# Reading a nanobody interface on a mycobacterial secreted protein

The starting design is a nanobody that sits across several strands of its target and reaches into the loops on either side. The target is a secreted protein from the Mycobacteriaceae, possibly just one domain of it. All structures and binding outcomes here come from computational prediction, not from experiment.

Target sequence: MALALASPAHAGPPSYGSNGVFNVSTNPRPGWTTASIEPGRYRVDQAPSMFPYQSAPGFWYRCHNFPCSPSYPGNLIASGGAIRDVPTFVDILPSDVAVALHNVTLTVAH

Starting nanobody: QVQLQESGGGLVQAGGSLRLSCAASGSNVSNAFMGWYRQAPGKQREFVAISNRDFKDYAGSVKGRFTISRDNAKNTVYLQMNSLEPEDTAVYYCNVFLDFKHYWGQGTQVTVSA

Folding the sequences together gives this model.
């Protein structure tokens, strides 16, 4: 009973990644085929690399339009990455359209 | 299609300096993550430094001694290597990540003698 009632509750902070392009949405809805992320402050953590050199930092892009890629530089707002043993953060704004993640996990920060 | 050409390697005594260059052609890389990796004989290729316009990071073993920089007008990334140690001896490879693909140069040899 209590576990069923707790299913709608948020058990721990939301986490996104480790690879993909996410639509920024203030009201993400379950069942969307497009990955979504809410605006907010996120801690950036290194995720396991599909690239063979796991010591290399993962990284992210914030974009104000799709495609969210450095091949479309007019769409880029900012970029950054994970730093081993030093916390880094990214602020995703309501005005952002997309976030691209490469070998990083974003976890809501307090 | 991106092609990368490293240069600037050579033989140097411990405590010396070298500057590596990586010229990119075939695409504009000014907003892409580019980095330097190295491989010593018998070891796996390891991360050295990475940058793009907004971000830089270094392997712990080179932090404070190596500096990555870019000249976007020349489509080129640099690695300034100071206070070189024999343990820095390796082939140094340039890398760019663009459109979900990694592109590699052929490498440039750096040899640091005691």
């Amino acid at each position: 009973m209590a576990l069923a009632l707790a299913s709608p509750a948020h058990a721990g902070p939301p986490s996104y990644g480790s690879n993909g392009v996410f639509n920024v949405s203030t009201n993400p809805r379950p069942g969307w085929t497009t990955a979504s992320i809410e605006p907010g402050r996120y801690r950036v953590d290194q995720a396991p690399s599909m690239f063979p050199y796991q010591s290399a930092p993962g990284f992210w892009y914030r974009c104000h339009n799709f495609p969210c890629s450095p091949s479309y530089p007019g769409n880029l707002i900012a970029s950054g990455g994970a730093i081993r043993d030093v916390p880094t953060f990214v602020d995703i704004l309501p005005s952002d359209v997309a976030v691209a993640l490469h070998n990083v996990t974003l976890t809501v920060a307090h | 299609q991106v092609q990368l050409q490293e240069s600037g390697g050579g033989l140097v005594q411990a405590g010396g300096s070298l500057r590596l260059s990586c010229a990119a052609s075939g695409s504009n890389v000014s907003n892409a993550f580019m980095g330097w990796y190295r491989q010593a004989p018998g070891k796996q290729r390891e991360f050295v430094a990475i940058s793009n316009r907004d971000f830089k990071d270094y392997a712990g073993s080179v932090k404070g001694r190596f500096t990555i920089s870019r000249d976007n007008a020349k489509n080129t990334v640099y690695l300034q290597m100071n206070s070189l140690e024999p343990e820095d001896t390796a082939v140094y490879y340039c890398n760019v990540f663009l459109d979900f693909k990694h592109y590699w140069g052929q490498g440039t040899q750096v040899t640091v003698s005691a």

Residues are numbered sequentially along each chain, with no antibody numbering scheme.

In CDR1, the binder's F33 lies against target F59, Y61, S79 and G80, while N31 and A32 touch target L76 and P70, respectively. In CDR2, N52 and D54 hydrogen bond to target S79, and I50, F55 and D57 cover a largely nonpolar surface made of target P57, F59, G80, G81 and I83. Framework residues Y37 and F47 meet the target loop spanning S55 to P57. In CDR3, F97 contacts target F59 and H102, L98 rests on P70, D99 hydrogen bonds to S69 and S71, and F100 touches V21.

Each candidate carries one or more swaps in the binder and is compared with the baseline, the best design up to that point.

## D54Y/D99V

Swapping D54 for tyrosine and D99 for valine has a strongly negative predicted effect. In the baseline, D54 in CDR2 hydrogen bonds to the backbone and side chain of target S79, and D99 in CDR3 engages target S69 and S71. With both carboxylates gone, the nanobody cannot be placed with confidence. Losing these polar anchors is a plausible cause, but we cannot divide the blame between the swaps.

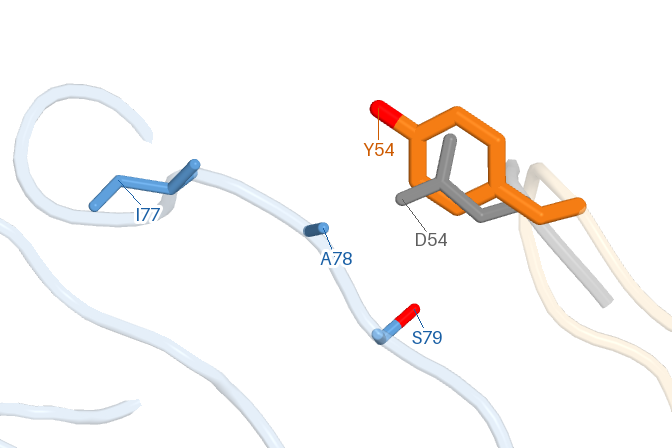
D54Y beside target I77, A78 and S79, with the old side chain in gray, the new one in orange and target residues in blue. Only one of the repeated predictions is pictured each time, with dashes for its possible hydrogen bonds; the discussion ignores those that don't recur across predictions.

## N52F

With N52F in CDR2, the candidate ranks far lower. The asparagine hydrogen bonds to target S79, and the phenylalanine variant yields no reliable pose. A phenyl ring cannot replace that bond, and it may also be too bulky for the space. The starting design remains the baseline.

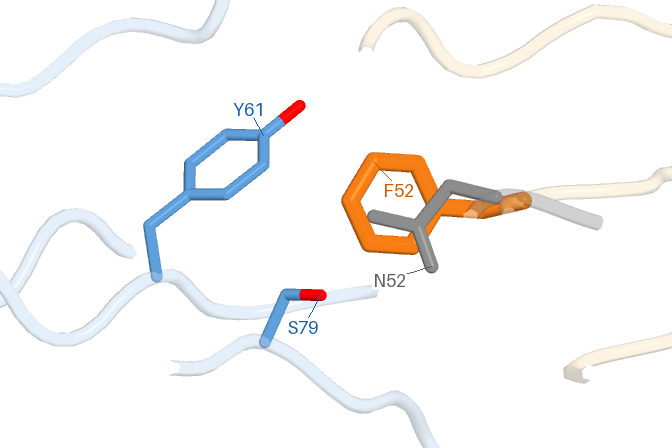
N52F near target Y61 and S79.

## F100W

The F100W candidate is predicted to bind more tightly. The phenylalanine in CDR3 touches target V21, whereas the tryptophan lies against neighboring G20. Glycine leaves the strand's backbone exposed, which may suit a broad, flat indole. Elsewhere, binder R53 gains a hydrogen bond to the backbone of target I77, so the benefit need not be entirely local. F100W joins the baseline.

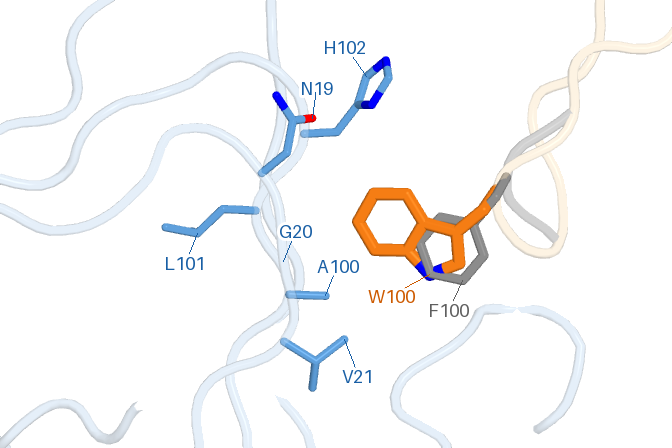
F100W with target N19, G20, V21, L101 and H102.

## F33Y

F33Y adds only a hydroxyl to the CDR1 ring, and the candidate is predicted to bind far worse. The baseline phenylalanine contacts target F59, Y61 and S79. Tyrosine keeps F59 and Y61, loses S79, and hydrogen bonds to the backbone of W60 and G80, while binder W100 picks up target H102.

Those contacts look respectable and do not explain the drop. Perhaps fitting the hydroxyl against the strands shifts the ring, or costs more in lost hydration than the new bonds repay.

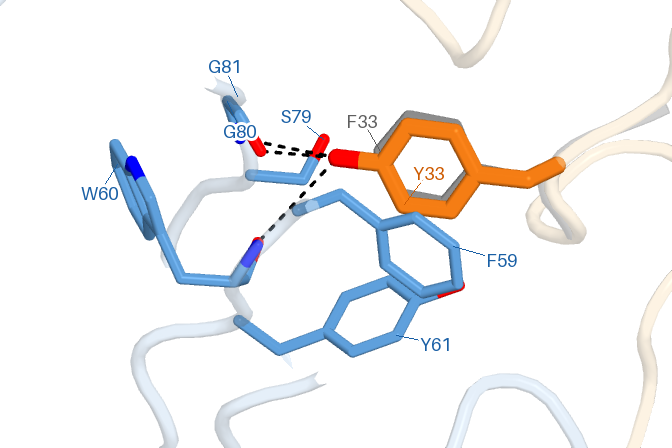
F33Y among target F59, W60, Y61, S79, G80 and G81.

## A32I

The A32I candidate ranks lower than the baseline. Alanine and isoleucine both touch target P70 from CDR1, so the larger side chain finds no new partner. Binder W100 gains target H102, but R53 loses its bond to the backbone of target I77. The branched side chain may be nudging the loops out of position, and alanine stays.

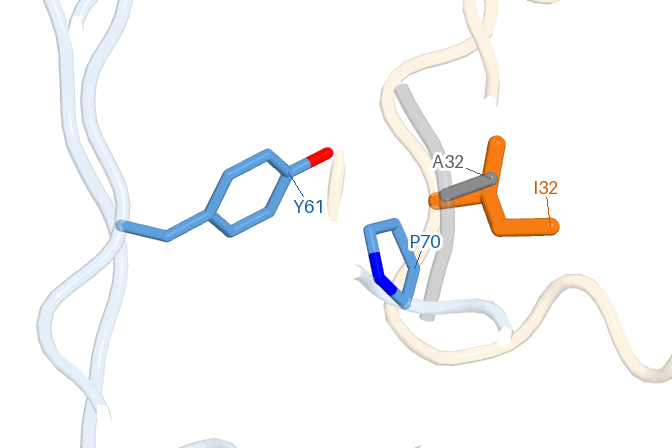
A32I next to target Y61 and P70.

## D54E

D54E leaves predicted binding essentially unchanged. Glutamate reproduces the aspartate's hydrogen bonds to the backbone and side chain of target S79, suggesting that this CDR2 site accepts a carboxylate at either length. Binder I50 gains contact with target F59, and R53 lets go of target I77. With no net advantage, the baseline keeps D54.

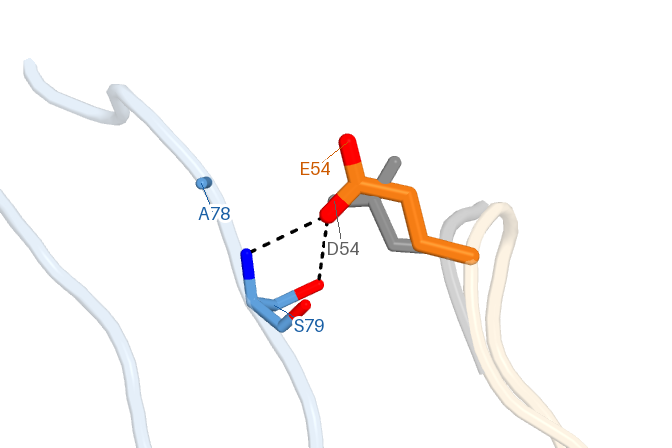
D54E alongside target A78 and S79.

## F55G

For F55G, the predicted effect is sharply negative. In the baseline this CDR2 ring spreads over target P57, G80, G81, A82 and I83, and without it no dependable complex emerges. Small target residues there offer an open surface for a ring to lie on. Glycine probably leaves that surface uncovered and may loosen the loop as well.

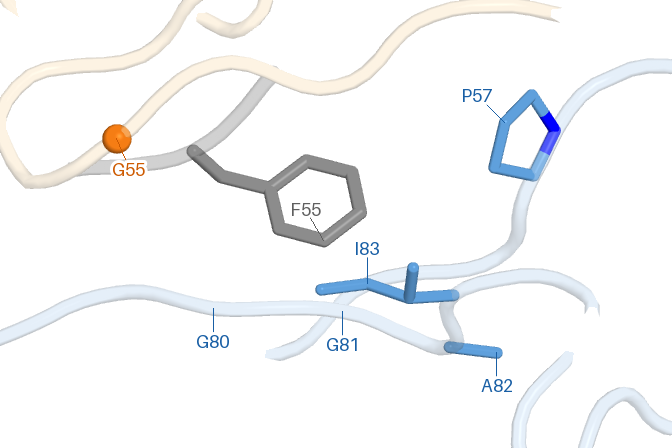
F55G over target P57, G80, G81, A82 and I83.

## D57E

Lengthening the binder's D57 to glutamate gives a candidate that ranks higher. In the current baseline the aspartate, in CDR2, touches only target P57, while glutamate reaches I83 too. The charge is the same, so the extra methylene may simply fit these nonpolar residues better. That reading is tentative, since aspartate also reached I83 in the starting model. D57E is carried forward with F100W.

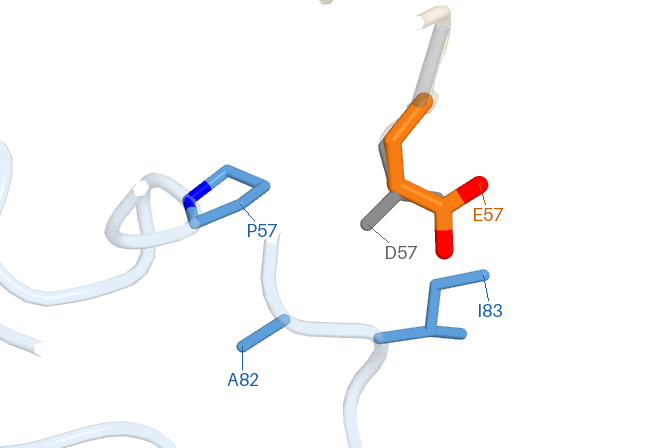
D57E near target P57, A82 and I83.

## F97N/H102T

The paired CDR3 swaps F97N/H102T are predicted to improve binding. F97 contacts target F59 and the target's own H102, and the smaller asparagine keeps only F59. Binder position 102 makes no consistent target contact as either histidine or threonine. Over in CDR1, F33 picks up target G80.

A smaller residue at 97 might let F33 settle more fully, but the contacts give no clear explanation, and neither swap is tested alone. Both enter the baseline.

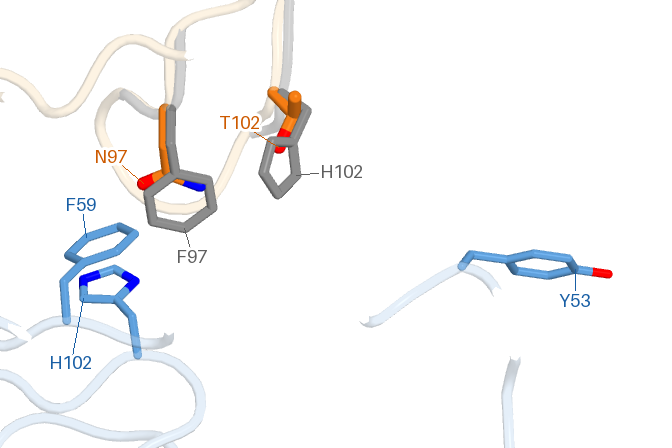
F97N/H102T with target Y53, F59 and H102.

## F33L

F33L ranks far below the new baseline. Phenylalanine spans target F59, Y61, S79 and G80, whereas leucine holds only F59. Binder R53 regains its bond to the backbone of target I77, which evidently does not compensate. Leucine is hydrophobic, but it seems to lack the flat shape needed to bridge these strands.

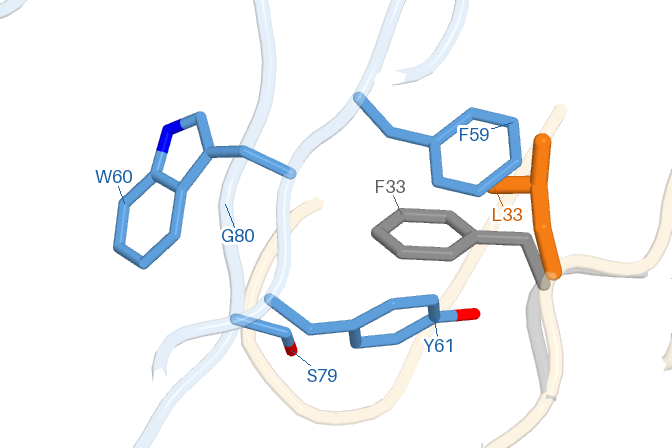
F33L against target F59, W60, Y61, S79 and G80.

## F33R

With F33R, the nanobody is predicted to bind much more weakly. The ring's contacts with target F59, Y61, S79 and G80 give way to a complex too uncertain to interpret. Arginine would put a long, charged side chain on an uncharged, partly aromatic surface, which is probably a poor match.

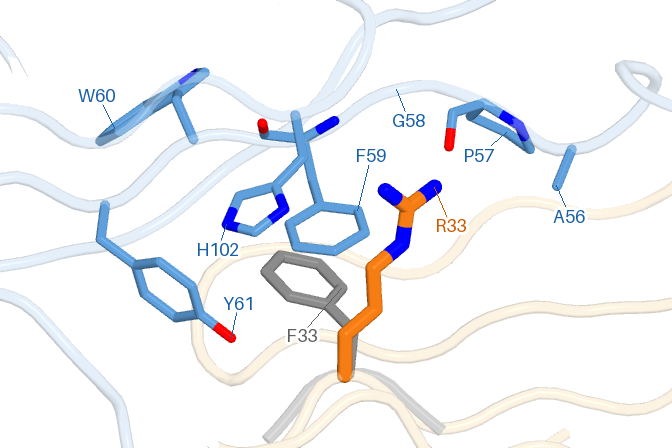
F33R laid onto the earlier design's pose, near target P57, G58, F59, W60, Y61 and H102.

## F33N

The predicted effect of F33N is negative, though milder than that of the earlier swaps here. Asparagine keeps target F59 and hydrogen bonds to Y61 through its own backbone, but gives up the ring's packing on Y61, S79 and G80. New hydrogen bonds appear in CDR2: N52 to the backbone of target G80, R53 to the backbone of I77, and the backbone of D54 to S79. These may cushion the loss of the ring, but F33 stays.

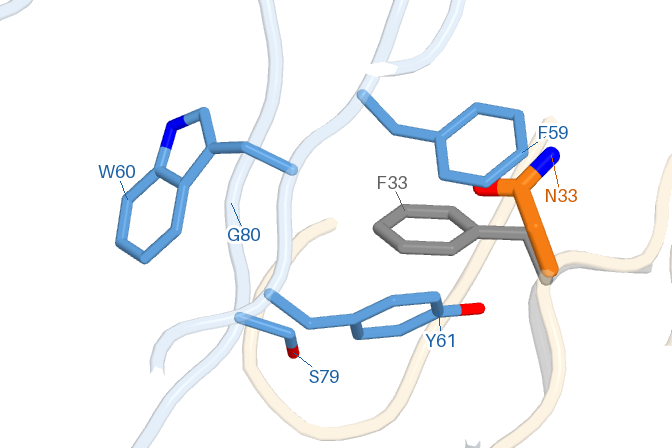
F33N beside target F59, W60, Y61, S79 and G80.

## I50K

Putting lysine at position 50 in CDR2, I50K, sends the candidate far down the ranking. The isoleucine rests on target P57, and the lysine variant has no trustworthy binding geometry. The likely problem is a charge pushed against a nonpolar loop with no obvious acidic partner.

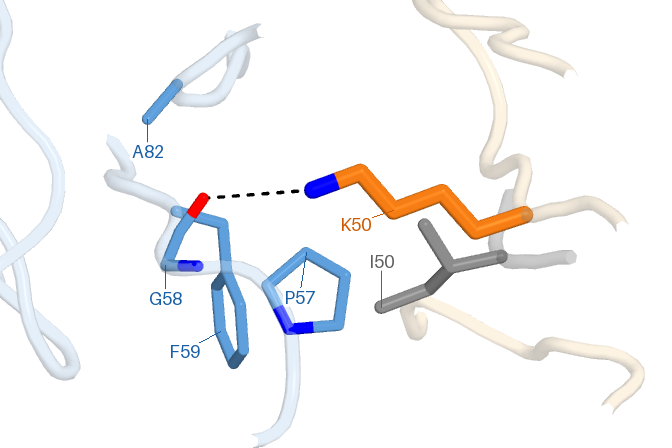
I50K near target P57, G58, F59 and A82.

## F55R

F55R is predicted to bind much worse. The phenylalanine covers target G80, G81 and I83, and with arginine the model cannot settle on a docking arrangement. Taken with the glycine result, this suggests that a large side chain is not enough and that the patch prefers a nonpolar face.

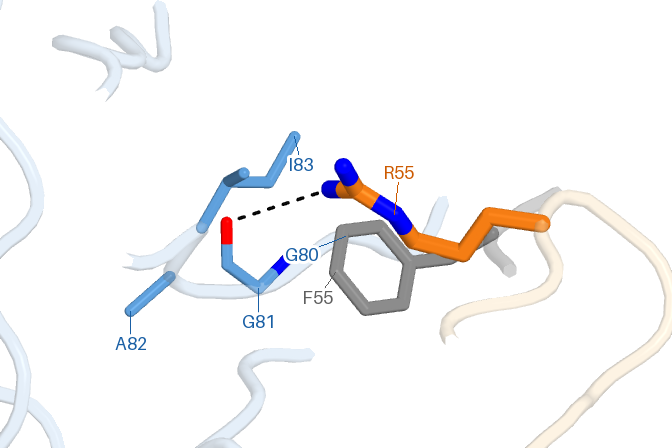
F55R above target G80, G81, A82 and I83.

## F33I

The F33I candidate also ranks much lower. Isoleucine retains target F59 and Y61 and adds H102, but loses S79 and G80. Its neighbors rearrange too: binder A32 leaves target P70 and N97 leaves F59, while I50 gains F59 and R53 touches L76. As with leucine, an aliphatic side chain appears unable to stand in for the ring.

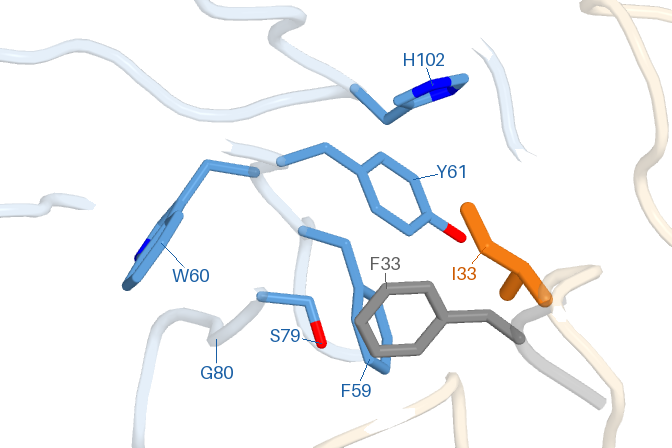
F33I among target F59, W60, Y61, S79, G80 and H102.

## F33R/F55Y

Combining F33R with F55Y has a strongly negative predicted effect. The baseline rings together cover target F59, Y61, S79, G80, G81 and I83, and the double variant cannot be positioned reliably. F33R does this on its own, so we learn little about tyrosine at 55 beyond its failure to rescue the arginine.

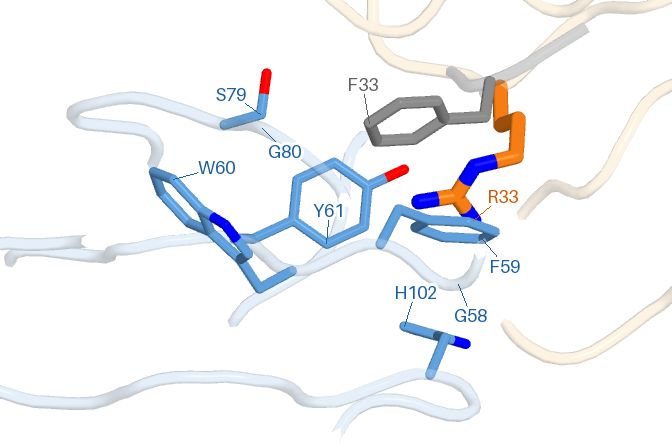
F33R laid onto the earlier design's pose, with target G58, F59, W60, Y61, S79, G80 and H102.

## The design with D57E/F97N/F100W/H102T

The best design overall carries D57E/F97N/F100W/H102T. It is predicted to bind far better than the start, and its interface is modelled with confidence.

Final nanobody: QVQLQESGGGLVQAGGSLRLSCAASGSNVSNAFMGWYRQAPGKQREFVAISNRDFKEYAGSVKGRFTISRDNAKNTVYLQMNSLEPEDTAVYYCNVNLDWKTYWGQGTQVTVSA

The original arrangement around F33, N52, D54 and F55 persists. W100 now lies across target N19, G20, V21 and H102, E57 touches target P57 and I83, and framework Q44 reaches target P52.

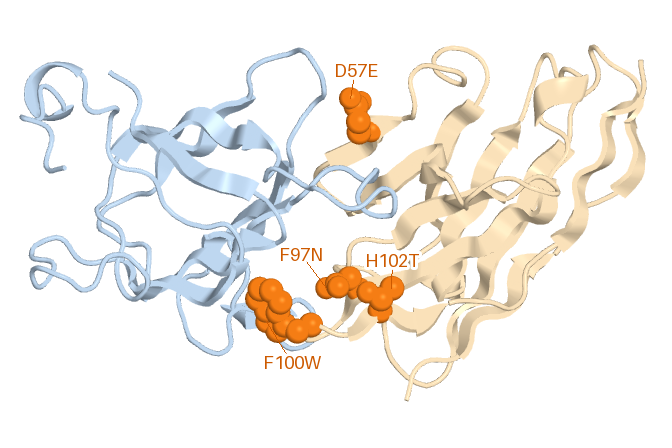
The whole final complex, with the target in pale blue, the binder in pale orange and side chains that differ from the start as orange spheres.

## What this target wants from a binder

The predictions favor phenylalanine at binder positions 33 and 55, covering target F59 and Y61 and the stretch from S79 to I83. Position 33 is exacting: tyrosine, leucine, isoleucine, asparagine and arginine all rank lower, even when they bring new hydrogen bonds. At 55, neither glycine nor arginine substitutes for the ring.

Around target S79, the models favor polar partners, with asparagine at 52 and either aspartate or glutamate at 54. D99 keeps its bonds to target S69 and S71 in the final design, although its contribution is never isolated. Position 32 does better with alanine than isoleucine, and position 50 with isoleucine than lysine.

The predicted gains come from around this core: tryptophan at 100 along the target's N19 to V21 strand, glutamate at 57 against target P57 and I83, and N97 with T102 as a pair. On this evidence, avoid positive charge at 33, 50 and 55, a bulky ring at 52, and any trade of the central phenylalanines for extra polar contacts.